Student: What surface does this minibinder cover on its target, a prephenate dehydratase from Bacillaceae? Here are the sequences.

Target: MIVSICGIKGCYAETAAVEVLGEGISLVYFNSFQSALDSVKNQRSEYAVLPVKTSNSGYVSEVNDLLSTDNWIVKQKIDLNTHHCLMALKGEKLISIKTVYSHPKALQECELYLRKLNVSLQEFFNTAASAKHVAENNLLKSAAIASKQAANLYGLEILAENIENNNDVTTFYVIGY

Starting binder: MREELEKLVDEAMEAIENQKPEAYEKFEKAMTLIYKVTGNGESSAKFMAYQVFSGDADDIEEFLQNAYDEAIEKLNQ

Predicted starting complex, target first:
């Protein structure tokens, strides 16, 4: 089964596609929603897995517009919950954390929680890179904000879960032609 | 339009290569113009940046390069 997504290896759309369609699928990556759908229409891919809605930003207008312009079939949907977690080296205590690393957007999305901690914030390239930075450099008194998956990948201990100000859920459709 | 597109893409590529925190914003700005050129929805650049910036710098650069090449091909038509 060949499935079109938009993004790169390891993105949320890939996670959604694998979760709803199984680990045995073959993924093809596109840089636009139109090209992902064209692959399905041309029978190069059986399905596309595309985002249609986010809880924080509403509808993904381009995808919804594209779906309305042809006889697309929505086979399934999946809601992917993306939670921010605070993580550190194993054995670190929350009270000892002095610096928190993450992407500026993730830091902003956790701002209410972070104000309570009296910590320094360090902007970083992305959330996964911040977790990697803490782990690979053995940074004491430091934490990262990233996904639970990143904590598992880099062997970090989760100090707090679901620290985002608002829930962040992305709804994906499995689209056939 | 070509000169502006090249400038924005170059700035984004430099920031991604050096893994700077401003890379996300520069990438989104470049993708917005790319999508305008290719006729794809400009409002989707924000979501696409969010999706793509889960990856490492090399994969993000490859994504941007492929999108830029498509925009240049469109401009040559």
């Amino acid at each position: 089964m060949i499935v079109s997504i938009c993004g790169i290896k390891g993105c949320y759309a890939e996670t959604a596609a694998v979760e709803v369609l199984g680990e045995g699928i073959s993924l093809v990556y596109f840089n636009s929603f139109q090209s992902a759908l064209d692959s399905v229409k041309n029978q190069r891919s059986e399905y596309a897995v595309l985002p249609v809605k986010t809880s924080n930003s509403g509808y993904v207008s381009e995808v919804n517009d594209l779906l309305s312009t042809d006889n697309w079939i929505v086979k399934q949907k999946i809601d992917l919950n993306t939670h921010h977690c605070l993580m550190a080296l194993k054995g670190e205590k929350l009270i000892s954390i002095k610096t928190v690393y993450s992407h500026p957007k993730a830091l902003q999305e956790c701002e209410l929680y972070l104000r309570k901690l009296n910590v320094s914030l360090q902007e970083f390239f992305n959330t996964a890179a911040s977790a990697k930075h803490v782990a690979e450099n053995n940074l004491l008194k430091s934490a990262a904000i990233a996904s639970k998956q990143a904590a598992n990948l880099y062997g970090l201990e989760i100090l707090a879960e679901n620290i985002e100000n608002n829930n962040d859920v992305t709804t994906f459709y499995v689209i056939g032609y | 339009m070509r000169e502006e597109l090249e400038k924005l893409v170059d700035e984004a590529m430099e920031a991604i290569e050096n893994q700077k925190p401003e890379a996300y914003e520069k990438f989104e700005k470049a993708m917005t113009l790319i999508y305008k050129v290719t006729g794809n929805g400009e409002s989707s650049a924000k979501f696409m940046a969010y999706q793509v910036f889960s990856g490492d710098a090399d994969d993000i650069e490859e994504f941007l390069q492929n999108a830029y090449d498509e925009a240049i091909e469109k401009l040559n038509q």

Tutor: It covers a patch of loops, helices and strands, including the target's I8, Y12, F33 and F125 and the polar N31 and E62. All structures and binding effects here are computed estimates, still to be confirmed by experiment. Each round edits the best binder so far, which we call the reference.

Student: The first round is M31→L + N40→Y. What do those residues touch?

Tutor: M31, in helix 2, has no steady contact, while N40, in a loop, grazes the target's S32, Q34 and E62. Predicted affinity falls. L31 stays out of contact and Y40 rests against S32 and Q34, but the binder's Y50 loses its hydrogen bond to the target's D168. That loss may outweigh the new packing, though neither edit can be singled out.

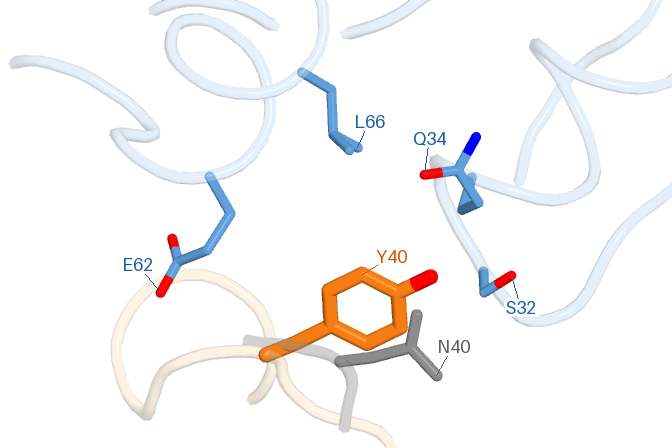
N40→Y near the target's S32, Q34, E62 and L66, with the old side chain gray, the new one orange and target residues blue. Here and below, any dashes link polar atoms that lie close in one sampled model; only those that persist from model to model count as bonds in the text.

Student: What about Q19→W + V52→L?

Tutor: Loop residue Q19 lies against the target's F125, and V52, in helix 3, against its I8. Predicted affinity is essentially unchanged, so the reference stays. W19 spreads over F124, F125 and A129, and L52 keeps I8. The binder's S54 gains hydrogen bonds while its G55 and A57 lose contacts, so the changes may cancel.

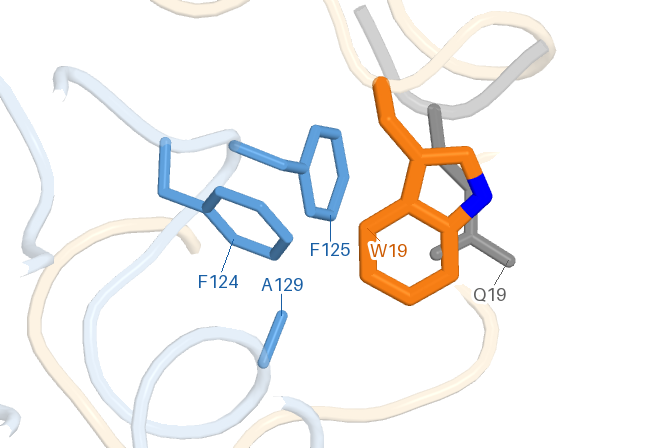
Q19→W beside the target's F124, F125 and A129.

Student: And I60→V?

Tutor: I60, in helix 4, leans on the target's F125. The predicted effect is negative. The shorter valine loses that ring and only brushes the target's I8, and the binder's Q51 loses its hydrogen bond to the target's Y12 backbone. Isoleucine's extra reach probably helps seat the binder.

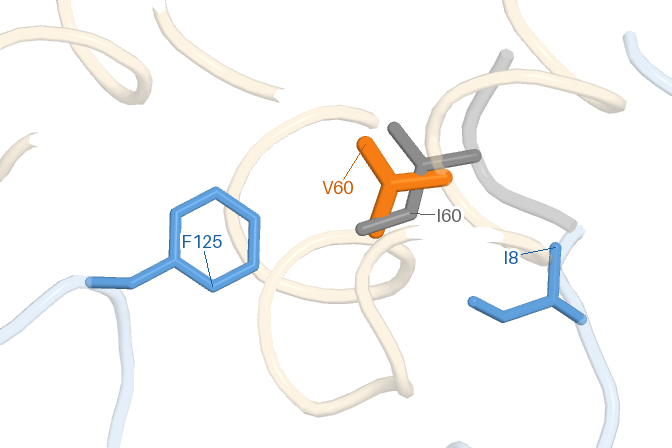
I60→V with the target's I8 and F125.

Student: How does E70→I fare?

Tutor: E70, also in helix 4, hydrogen-bonds to the target's N31. Predicted affinity decreases. Isoleucine hardly reaches N31, and the binder's Q51 again loses its bond to Y12. A hydrocarbon side chain cannot accept a hydrogen bond from an amide, which likely accounts for part of the cost.

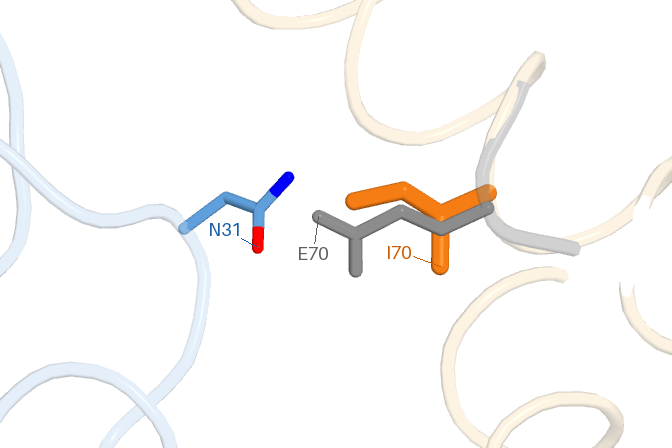
E70→I next to the target's N31.

Student: Next comes P21→N + M31→Y.

Tutor: Both are in helix 2, where P21 nestles against the target's P104, E123 and F124, and M31 has no regular partner. The pair is predicted to destabilize the complex greatly. No reliable binding arrangement emerges, so there are no new contacts to read. Losing proline's rigid ring or adding tyrosine's bulk could be responsible.

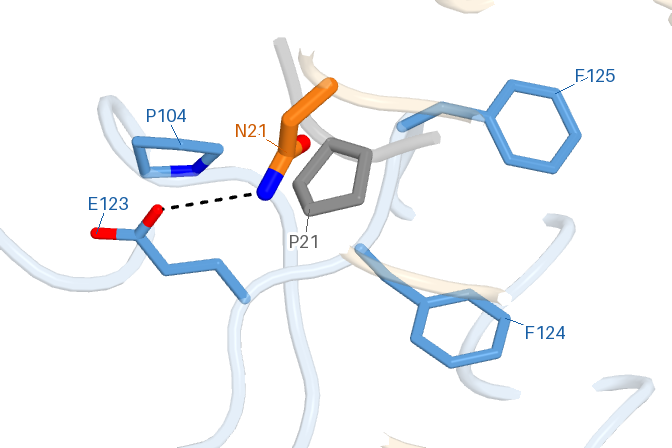
P21→N near the target's P104, E123, F124 and F125.

Student: What does F63→Y do?

Tutor: F63, in helix 4, covers the target's G7, I8 and N31. Predicted affinity falls sharply. Tyrosine keeps those neighbors and adds a hydrogen bond to the N31 backbone, so the contacts do not explain the result. Perhaps the hydroxyl is costly to strip of water and fit here.

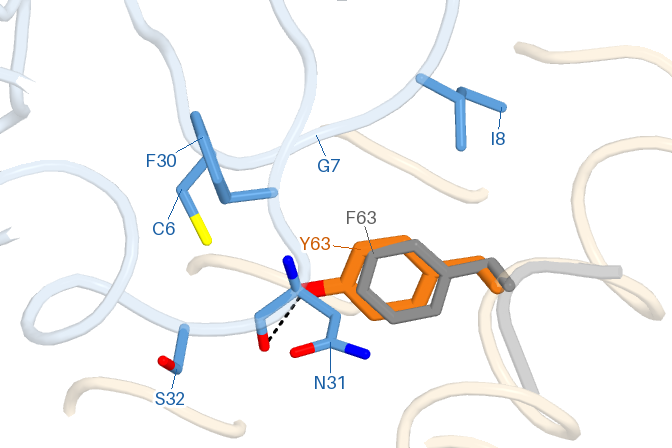
F63→Y among the target's C6, G7, I8, F30, N31 and S32.

Student: What happens with N40→L + F47→I?

Tutor: N40 skims the target's S32, Q34 and E62, while F47, in helix 3, sits against its P51, T54 and T170. The predicted effect is strongly negative. L40 meets E62 and L66, and I47 meets F33, P51, T54 and V60. A branched side chain may fill this hydrophobic site less well than a flat ring, but leucine beside an acid could also be at fault.

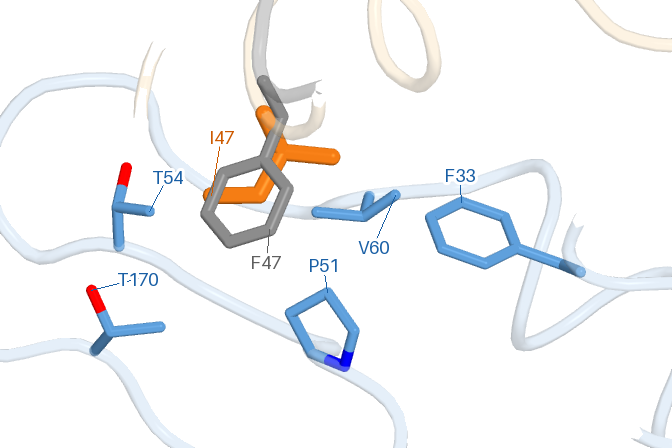
F47→I with the target's F33, P51, T54, V60 and T170.

Student: And N40→R alone?

Tutor: The asparagine has only those light contacts with S32, Q34 and E62. Predicted affinity decreases steeply. Arginine touches the target's S32, bonds to its N31 backbone and forms a salt bridge with E62. However, the binder's G41 loses its hydrogen bond to E62, and Q51 its bond to the target's Y12. The long side chain seems to gain partners by disturbing the existing fit.

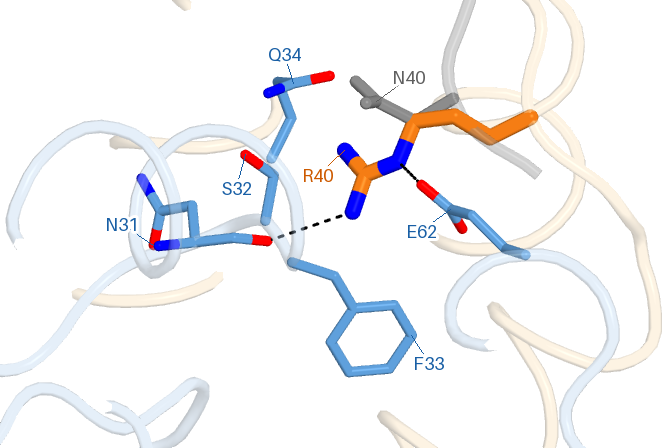
N40→R beside the target's N31, S32, F33, Q34 and E62.

Student: How about V52→Y + F63→Y?

Tutor: Both original residues touch the target's I8, and F63 also meets G7 and N31. Predicted affinity falls a long way, and the binder's placement becomes uncertain. F63→Y is very unfavorable by itself, so it may be enough to explain this. The share of V52→Y is unknown.

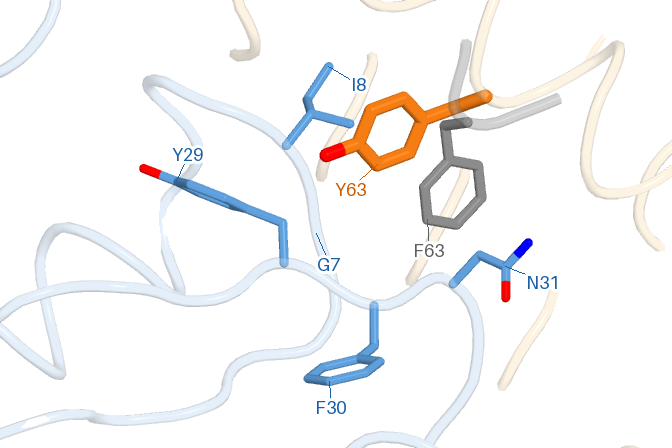
F63→Y near the target's G7, I8, Y29, F30 and N31.

Student: The next round is A23→R + N40→P.

Tutor: A23, in helix 2, contacts the target's F125, and N40 sits loosely by S32, Q34 and E62. These edits are predicted to destabilize the complex severely, leaving no dependable model of the interface. Proline could distort the binder's loop, or arginine's charge could suit the F125 surface poorly.

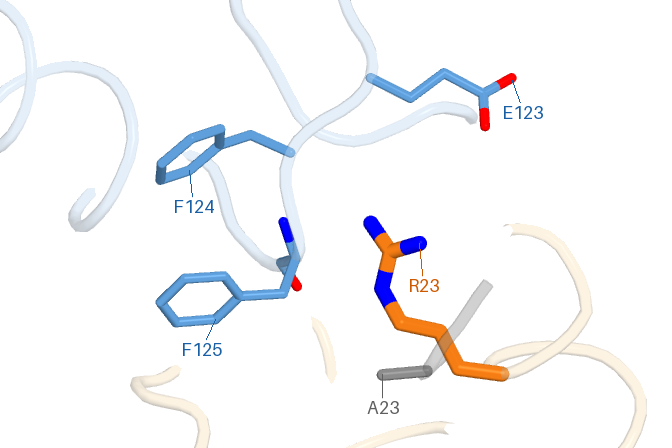
A23→R by the target's E123, F124 and F125.

Student: What of G41→Y + Y50→K?

Tutor: The backbone of loop residue G41 hydrogen-bonds to the target's E62. Y50, in helix 3, lies against the target's Y12 and bonds to D168. There is a large decrease in predicted affinity, with no trustworthy docking position. A big ring may crowd the loop, and lysine gives up aromatic packing, but the two effects cannot be separated.

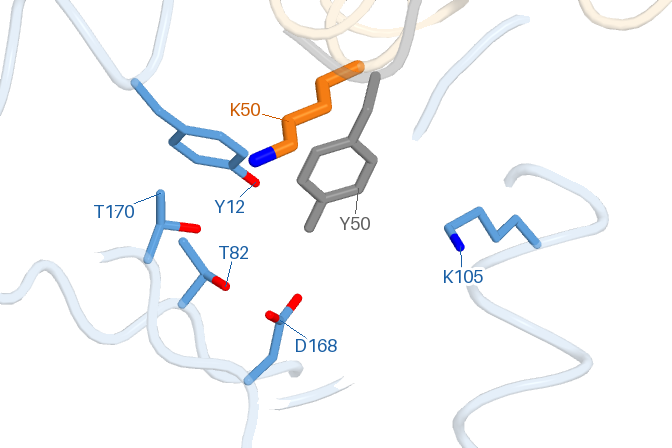
Y50→K, laid onto the earlier design's pose, with the target's Y12, T82, K105, D168 and T170.

Student: And S43→A?

Tutor: S43, early in helix 3, just brushes the target's S61. The predicted effect is negative. Alanine has no lasting contact, and the binder's G41 loses its bond to the target's E62. Serine's hydroxyl may help organize the start of the helix and the loop before it.

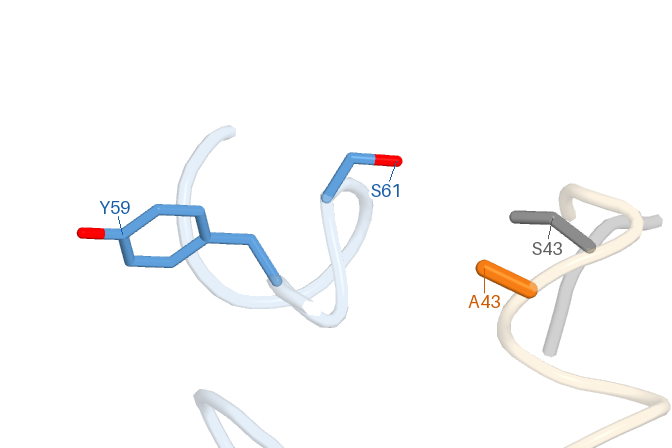
S43→A near the target's Y59 and S61.

Student: What about G41→A?

Tutor: Glycine offers only its backbone hydrogen bond to the target's E62. Predicted affinity rises, and this design becomes the reference. Alanine keeps the bond and also presses against E62. Its methyl group probably fills a little space, and may stiffen the loop without crowding it.

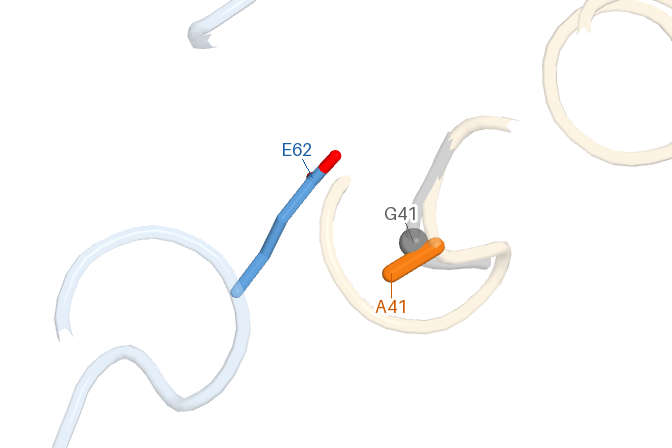
G41→A next to the target's E62.

Student: With A41 carried forward, how does D59→P do?

Tutor: D59, in helix 4, rests against the target's I8. The edit is predicted to destabilize the complex. Proline holds no steady contact, although the binder's S54 now touches the target's Y12. Losing the I8 contact is one likely cost, and proline's constrained backbone may be another.

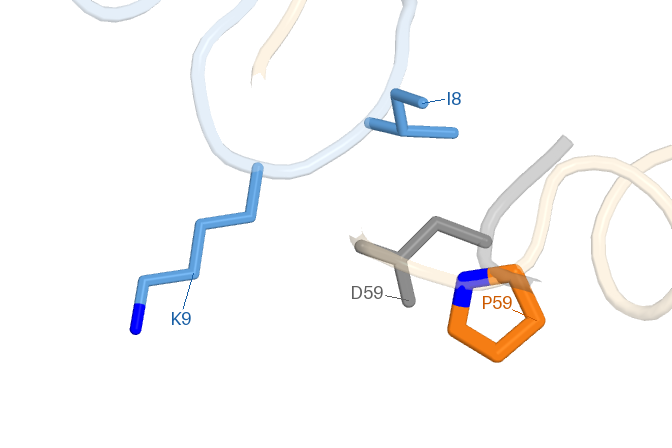
D59→P beside the target's I8 and K9.

Student: Then S44→E?

Tutor: S44, in helix 3, touches the target's F33 and hydrogen-bonds to E62. Predicted affinity holds about level, and the reference keeps serine. Glutamate contacts S32, F33 and E62 and bonds to the F33 backbone. It also puts its negative charge near that of E62, and the binder's A41 loses its bond there, plausibly offsetting the gains.

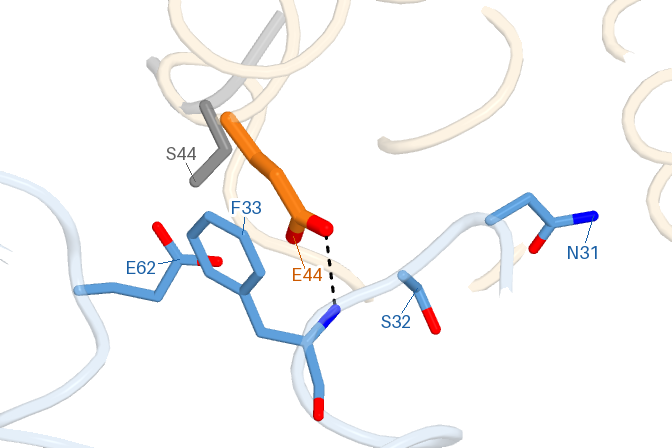
S44→E among the target's N31, S32, F33 and E62.

Student: What does E70→R give?

Tutor: E70 supplies the hydrogen bond to the target's N31. Predicted affinity falls heavily, and the binder cannot be placed with confidence. Since isoleucine is also unfavorable, glutamate's ability to accept a hydrogen bond probably matters. Arginine is a donor and also reverses the charge.

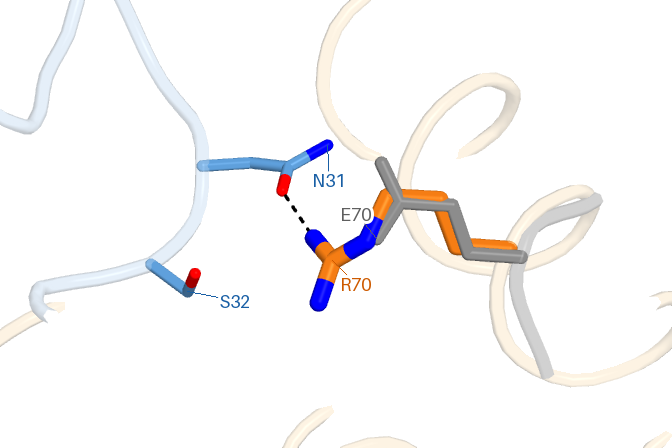
E70→R near the target's N31 and S32.

Student: How about A23→Y + N40→Q?

Tutor: A23 touches the target's F125, and N40 makes glancing contact with S32, Q34 and E62. Predicted affinity increases, so both edits enter the reference. Y23 keeps F125 and adds a hydrogen bond to N126, while Q40 lies against S32 and bonds to the F33 backbone. Tyrosine seems to suit an aromatic patch with a polar rim, and glutamine may add just enough reach. Neither is tested alone, so the credit belongs to the pair.

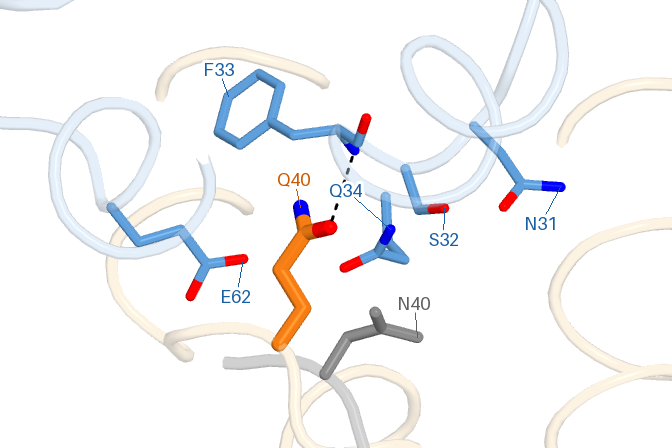
N40→Q with the target's N31, S32, F33, Q34 and E62.

Student: And F47→Y + V52→F?

Tutor: In this reference, F47 contacts the target's F33, P51 and F172, and V52 its I8. Predicted affinity decreases. Y47 trades F172 for Y59, F52 covers G7 and I8, and the binder's S54 loses a hydrogen bond to the target's Y12 backbone. Either enlarged side chain might nudge helix 3 out of place.

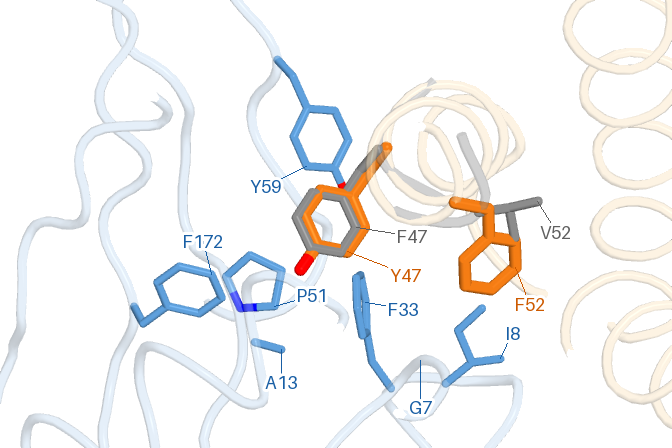
F47→Y + V52→F with the target's G7, I8, A13, F33, P51, Y59 and F172.

Student: Which design comes out best overall?

Tutor: The one carrying A23→Y + N40→Q + G41→A. Its predicted affinity is far above the start's, and its interface is modelled with confidence.

Final binder: MREELEKLVDEAMEAIENQKPEYYEKFEKAMTLIYKVTGQAESSAKFMAYQVFSGDADDIEEFLQNAYDEAIEKLNQ

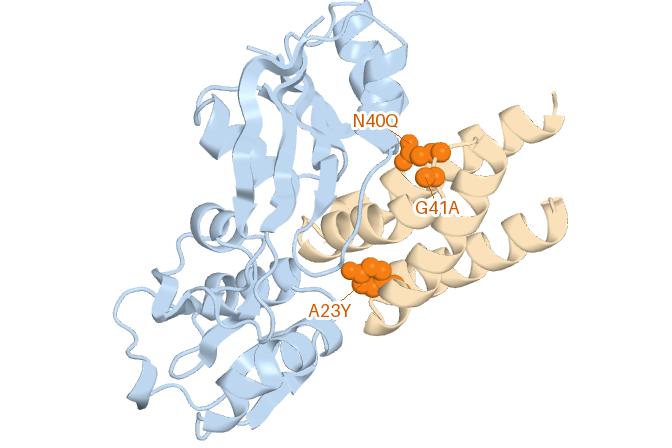
The final complex, with the target pale blue, the binder pale orange and side chains that differ from the start as orange spheres.

Student: So what does this target want from a binder?

Tutor: The predictions favor a hydrophobic center with well-placed polar groups around it. The binder's F47 and M48 cover the target's F33, and its V52 and F63 cover I8. Its Y50, Q51 and S54 engage the target's Y12, while F53 lies by H103 and K105, although several of these positions are never varied.

At the edges, the predictions favor small A41 against the target's E62, an acceptor such as E70 for its N31, and the pairing of aromatic Y23 at its F125 and N126 with neutral, polar Q40 at its F33 backbone. They also favor keeping the binder's S43, D59 and I60.

They argue against tyrosine at binder position 63, arginine at 40 or 70, isoleucine at 70 and proline at 59. Replacing P21, F47 or Y50 looks risky too, though that evidence comes only from paired edits. On this surface, an added hydrogen bond or salt bridge does not by itself raise predicted affinity, so check what it displaces.